The binder covers a largely helical patch of an L-rhamnose mutarotase from Planctomycetota, where a loop tryptophan, a leucine and prolines lie among charged side chains. The binder is a nanobody, numbered sequentially along its chain rather than by an antibody scheme. All structures and outcomes here are computed, not measured, with each effect drawn from a comparison of predicted interfaces.

Target: MVPATSRRSRSYAASSEPRVKTFAQTLDLVDDPDRIAEYERHHASVWPEVLRGLRSIGIRSMRIWRTGPRLFMVFEADDDFDPARDYQAYTDDPRCRAWDDLMRPYQRRIPTADPDDGGWWTTMDLVFDQNAAAETTTEMRTDD

Starting nanobody: EVQLVESGGGLVQAGGSLRLSCVASGITLADNVNAWYRQPPGNERDWVATILRDLTAYADSVKGRFTVSRDNAKNTLYLQMNSLEPEDTATYYCWDLQNDIWGQGTLVTVSS

Predicted starting complex, target first:
């Protein structure tokens, strides 16, 4: 039996809630305990201008986890969010650009990052979605 | 009147030192994000250093040679530049992020 792997299409199936997209991204820190500590101190008090900038481009939530020098970020954004387009809009604000400047000495792209990608964070591929798999199975069910 | 005024630029030999000052009037620098940027001749403005209270960060090209500091009593931002190299030649600007105010810049020329 082939596992249900179909992606959920853009469906307007009666949901009244705004649709969101979920992104997962990864990035490394310079593997230096002092730089890691400084990175975390900066993120303990993120500038209000950066927080407003993220919301202004449709990012609704963002969390970053760390293990050693490896970062993992998950964020939710509006359904029409496009990382390349909307990140550019975010960096048009000089205050948000200044935050990106500040982050550069701490950050390293992961070893497998596409060198042609202009961004720091590498987008991760979704390999399993429990609810999409269950929903696809339901759609394939035959009526009795 | 809100102003940032840089001073202390000039001609210096490679390996030398220079201290830049940025005096603020009409705004208070304390508890704000302040930064130094530089614009080499014919190039875009590049980030140099940022300070927020006791937190500082530096571009890799200047780390270990430059030190950003702030004297809140004098409402003045400083950039101490040591071990200067010809590639440090640029107009240096100070910036207050919260008010989005730039100074007019001070030229630093590092001769070989």
């Amino acid at each position: 039996m082939v596992p249900a792997t179909s992606r959920r299409s853009r469906s307007y199936a009666a949901s009244s809630e705004p649709r969101v997209k979920t992104f997962a991204q990864t990035l490394d820190l310079v593997d230096d305990p002092d730089r890691i500590a400084e990175y975390e101190r900066h993120h303990a008090s993120v500038w209000p201008e950066v927080l407003r900038g993220l919301r202004s481009i449709g990012i609704r939530s963002m969390r970053i986890w760390r293990t050693g020098p490896r970062l993992f970020m998950v964020f939710e954004a509006d359904d029409d969010f496009d990382p390349a387009r909307d990140y550019q809009a975010y960096t048009d604000d000089p205050r948000c650009r200044a935050w990106d400047d500040l982050m550069r000495p701490y950050q390293r792209r992961i070893p497998t990052a596409d060198p042609d990608d202009g961004g720091w964070w590498t987008t991760m591929d979704l390999v399993f979605d429990q609810n999409a798999a269950a929903e696809t199975t339901t759609e394939m069910r035959t009526d009795d | 009147e809100v102003q940032l005024v840089e001073s202390g630029g000039g001609l210096v030999q490679a390996g030398g030192s220079l201290r830049l000052s940025c005096v603020a009037s009409g705004i208070t620098l304390a508890d704000n994000v302040n930064a130094w940027y530089r614009q080499p001749p014919g190039n875009e403005r590049d980030w140099v250093a940022t300070i927020l209270r006791d937190l500082t960060a530096y571009a890799d090209s200047v780390k270990g040679r430059f030190t950003v500091s702030r004297d809140n009593a004098k409402n003045t931002l400083y950039l101490q530049m040591n071990s200067l190299e010809p590639e440090d030649t640029a107009t240096y600007y100070c910036w207050d992020l919260q008010n989005d105010i730039w100074g007019q810049g001070t030229l630093v020329t590092v001769s070989s």

At the outset, CDR1 meets target W47, CDR2 lies against target R41, H42, L102 and Y106, and CDR3 covers target W47, E49, P94, R95 and A98. The framework also takes part, through Y37 and the binder's own W47 among others. Every swap below is in the binder.

The first candidate changes V to P at position 33 in CDR1 and Y to Q at position 58 in CDR2, and the modelled interaction gets stronger. Proline rests on target W47 as valine did, while position 58 still only grazes target P105. Binder L55 gains target E38, but binder A57 withdraws from target L102 and Y106, and binder D60 loses its salt bridge to target R35. These mixed changes do not readily explain the gain. This becomes the working design.

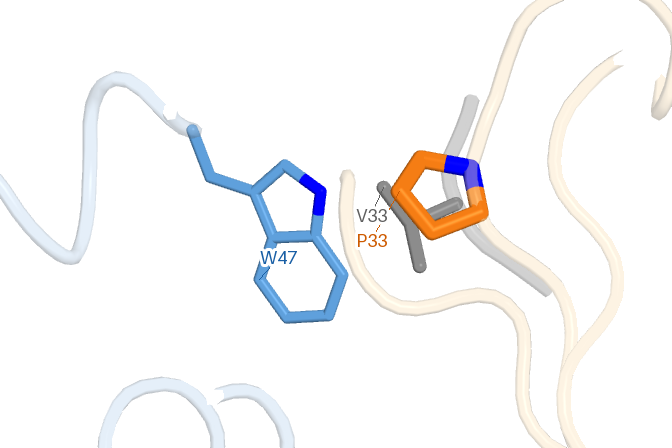
V to P at position 33 beside target W47, with the old side chain gray, the new one orange and the target blue. Throughout, dashed lines are the polar contacts of just the one model drawn; the discussion ignores those that don't recur across predictions.

Swapping R to D at position 53 and L to F at position 55, both in CDR2, gives a far poorer predicted binder. R53 had no stable partner, whereas L55 lay against target E38, R41 and H42. The candidate cannot be placed reliably, so either an oversized ring or the charge reversal could be responsible.

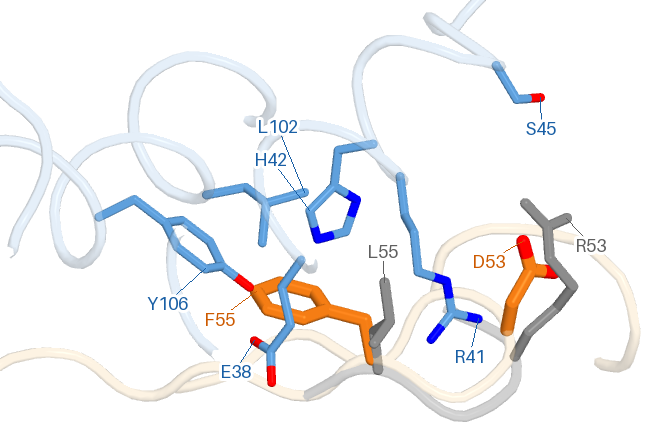
L to F at 55 and R to D at 53, overlaid on the earlier pose near target E38, R41 and H42.

In CDR3, L to I at position 97 with Q to L at position 98 outperforms the working design in silico. Isoleucine keeps target W47 and R95 and adds A98. Leucine settles against target W47, where glutamine only brushed target E49 and R95. Fuller nonpolar coverage around the tryptophan plausibly helps, and both swaps are carried forward.

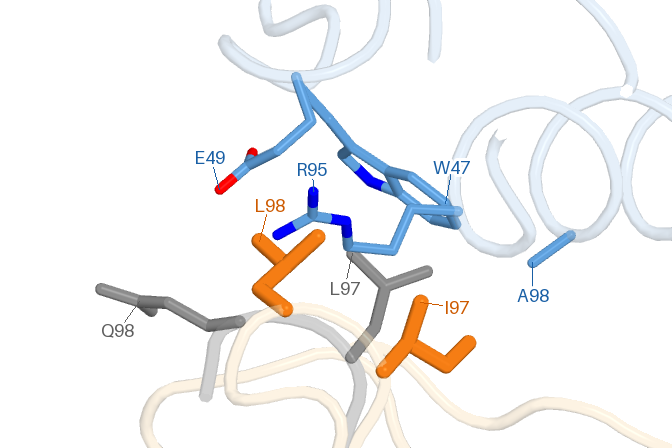
L to I at 97 and Q to L at 98, with target W47, E49, R95 and A98.

Combining D to S at position 54, T to R at position 56 and D to I at position 100 is predicted to be very harmful. In CDR2, serine gives up the salt bridge to target R41, and arginine trades faint contacts with target R35, E38 and Y106 for one with R108. In CDR3, I100 newly reaches target P94 and R95. The binder also sits differently, which makes the cause hard to assign.

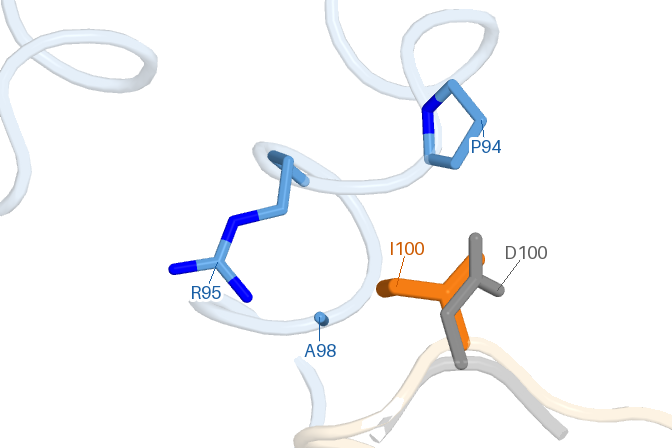
D to I at 100 near target P94, R95 and A98, with the old binder overlaid on the new pose.

With L to A at position 55 and D to G at position 100, the modelled interaction gets much weaker. No dependable arrangement emerges. D100 had no lasting contact, so the likelier cause is that alanine is too short to replace leucine against target E38, R41 and H42, although glycine may also loosen CDR3.

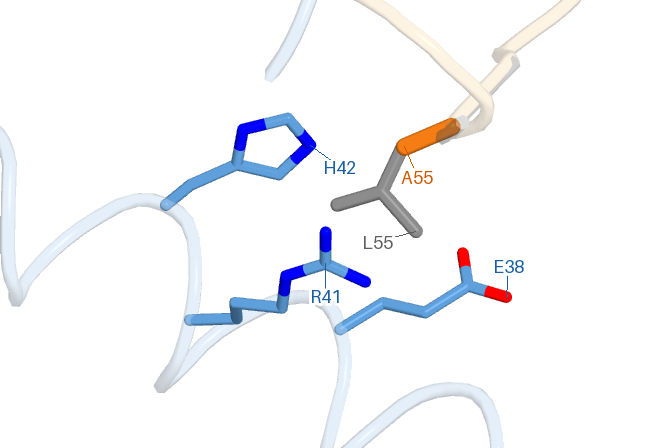
L to A at 55, overlaid on the earlier pose beside target E38, R41 and H42.

Changing L to H at position 52 in CDR2 and L to E at position 98 is predicted to be harmless, with no real gain. Histidine skims target S45 and W47, much as leucine skimmed H42 and W47. Glutamate leaves target W47 for light contact with E49 and R95, suggesting that the L98 contact is dispensable or compensated here. The working design stays.

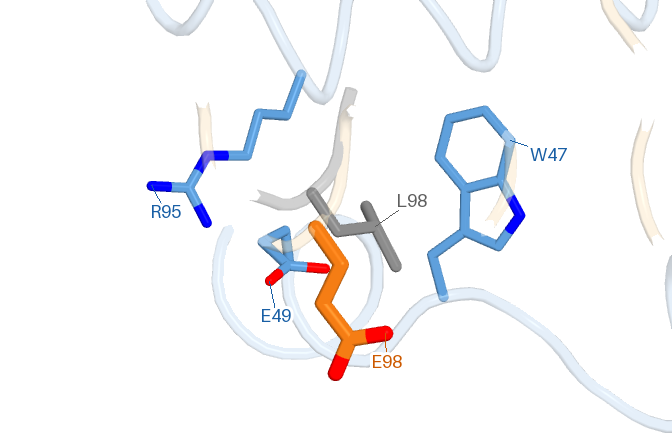
L to E at 98, with target W47, E49 and R95.

A candidate with T to R at position 50 and A to G at position 57, both in CDR2, badly underperforms in silico. T50 sat against target L102, and A57 lightly met L102, P105 and Y106. The new placement is uncertain, but a long, charged arginine probably suits this nonpolar spot poorly, and glycine may add unwanted flexibility.

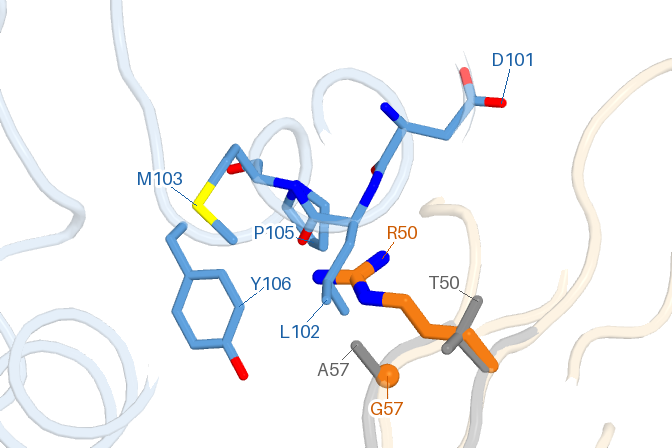
T to R at 50 and A to G at 57, overlaid on the earlier pose near target L102, P105 and Y106.

Swapping I to W at position 97 and L to Q at position 98 greatly weakens the modelled interaction. Both new residues make backbone hydrogen bonds to target R95, and binder D100 gains target P94. However, position 97 exchanges target A98 for E49, position 98 leaves target W47, and binder W95 loses target P94. The added bonds apparently cannot offset the disturbed packing.

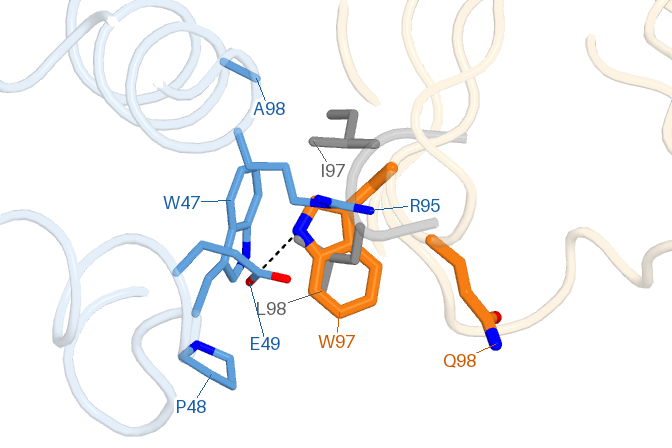
I to W at 97 and L to Q at 98, with target W47, E49, R95 and A98.

L to F at position 52, L to V at position 55 and L to F at position 98 together make a much poorer predicted binder. F52 remains marginal, while F98 extends from target W47 onto P48 and E49. The shorter valine no longer reaches target R41, and binder D54 loses its salt bridge to it. Releasing that arginine may outweigh the added aromatic contact.

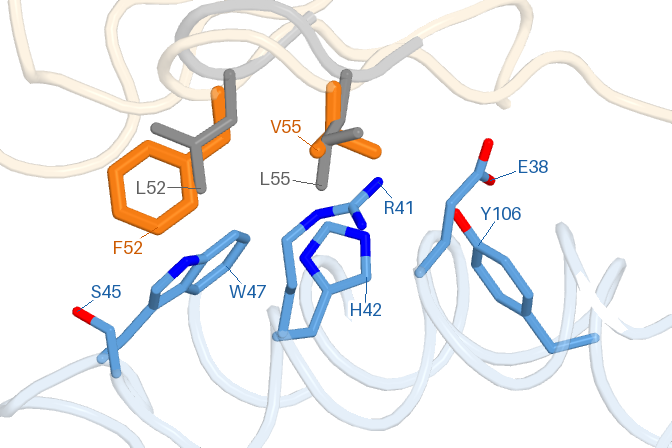
L to V at 55 and L to F at 52, with target E38, R41, H42 and W47.

The pairing of T to L at position 50 with L to R at position 52 is predicted to be harmful. Leucine keeps threonine's contact with target L102. Arginine turns a marginal position into one that hydrogen bonds to target H42 and the backbone of H42 and S45, and binder R53 also bonds to S45. Binder K63, however, approaches the like-charged target R108. That repulsion or the cost of burying arginine may matter, but the contacts do not settle it.

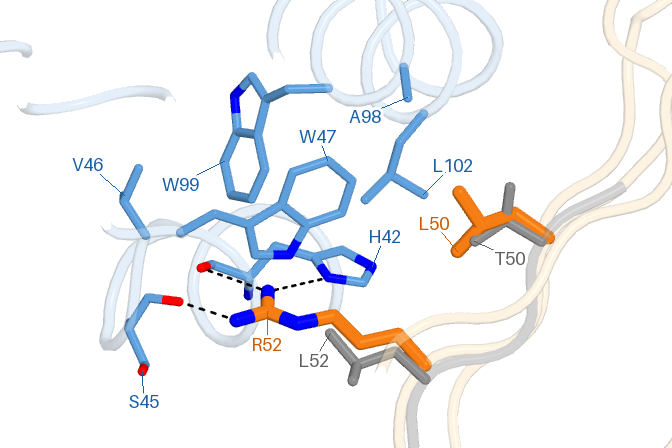
L to R at 52 and T to L at 50, with target H42, S45 and L102.

After D to P at position 54 and T to L at position 56, the modelled interaction is far weaker. Proline cannot replace the salt bridge to target R41, and leucine stays peripheral, just reaching target Y106. Binder K63 moves away from the like-charged target R35, but the lost bridge or a constrained CDR2 backbone presumably matters more.

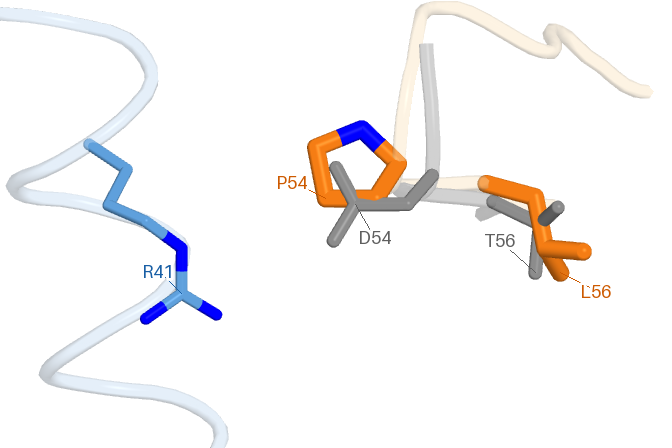
T to L at 56 and D to P at 54, with target R41.

The candidate carrying I to L at position 97 and L to N at position 98 underperforms in silico. Leucine gains a backbone hydrogen bond to target R95 but loses A98, and asparagine leaves target W47 for a glancing contact with R95. Nonpolar fit again seems worth more than this bond.

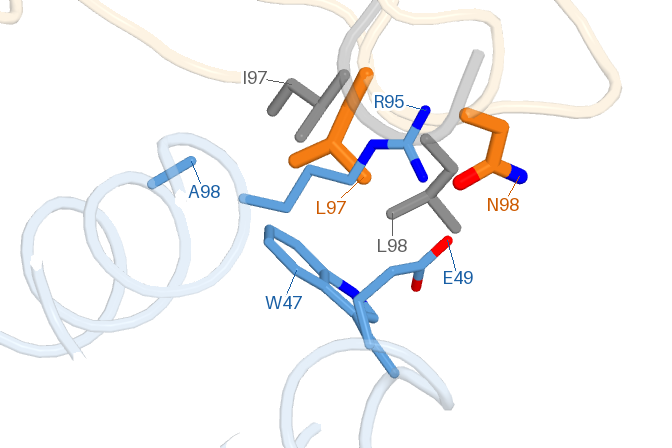
I to L at 97 and L to N at 98, with target W47, R95 and A98.

Changing L to Q at position 55 and D to E at position 100 yields a far poorer predicted binder. Its position on the target is unresolved. Since the swap at 100 is conservative and involves no steady contact, suspicion falls on polar glutamine replacing the leucine that lay along target E38, R41 and H42.

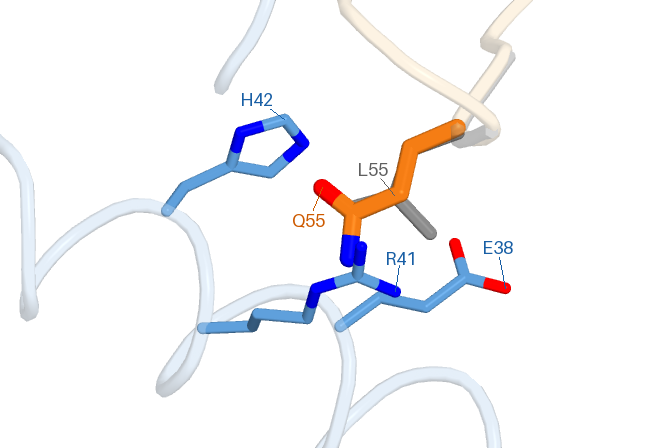
L to Q at 55, overlaid on the earlier pose beside target E38, R41 and H42.

T to D at position 50 with L to R at position 98 is predicted to be severely harmful. No reliable complex results. Both swaps put charge where the binder met nonpolar side chains, target L102 and W47 respectively, and stripping water from aspartate beside leucine could be especially costly.

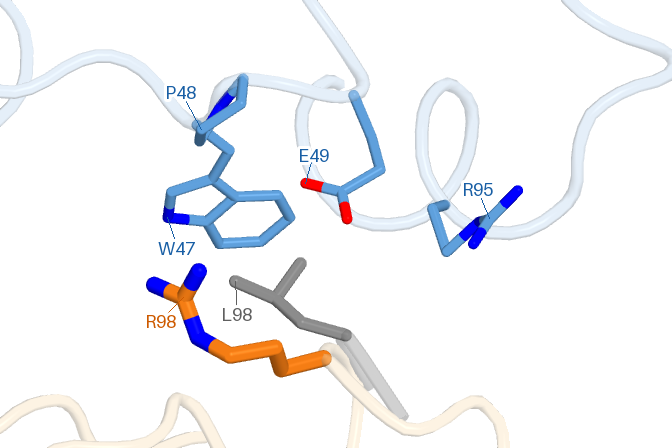
L to R at 98, overlaid on the earlier pose near target W47, E49 and R95.

With N to M at position 34, L to N at position 52 and N to A at position 99, the modelled interaction gets stronger. Positions 34 in CDR1 and 99 in CDR3 have no steady target contact before or after. Where L52 hardly reached the target, N52 hydrogen bonds to target H42 and W47 and nestles against both and L102. It is the likeliest contributor, though no candidate isolates it. All three swaps are kept.

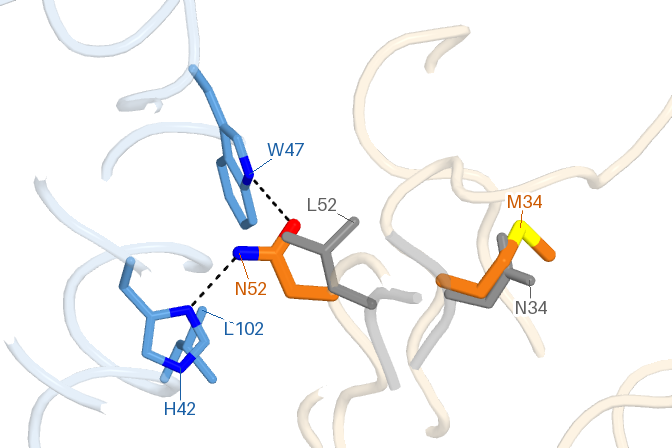
L to N at 52 and N to M at 34, with target H42, W47 and L102.

This candidate is the best overall, a far better predicted binder than the start, with a confidently modelled interface. It carries P33, M34, N52, Q58, I97, L98 and A99.

Final nanobody: EVQLVESGGGLVQAGGSLRLSCVASGITLADNPMAWYRQPPGNERDWVATINRDLTAQADSVKGRFTVSRDNAKNTLYLQMNSLEPEDTATYYCWDILADIWGQGTLVTVSS

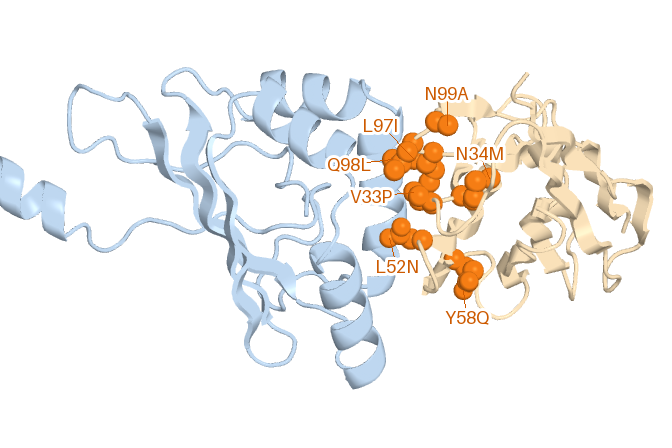
The final complex, with the target pale blue, the binder pale orange and side chains that differ from the start as orange spheres.

The predictions favor a binder that surrounds target W47 with modest nonpolar side chains such as P33, I97 and L98, with I97 also reaching target A98 and binder W95 lying across target P94, R95 and A98. In CDR2 they favor a small, uncharged T50 against target L102, a compact hydrogen-bonding N52 at target H42 and W47, an acidic D54 paired with target R41, and L55 along target E38, R41 and H42. Framework Y37 bonds to target D101, and the binder's W47 covers target D101, L102 and P105, although neither position is varied.

Because swaps always come in groups, the warnings are inferences. The predictions argue against charge at position 50, losing the acid at 54, replacing leucine at 55 and placing a bulky ring at 97, and against buying extra hydrogen bonds at the expense of nonpolar fit.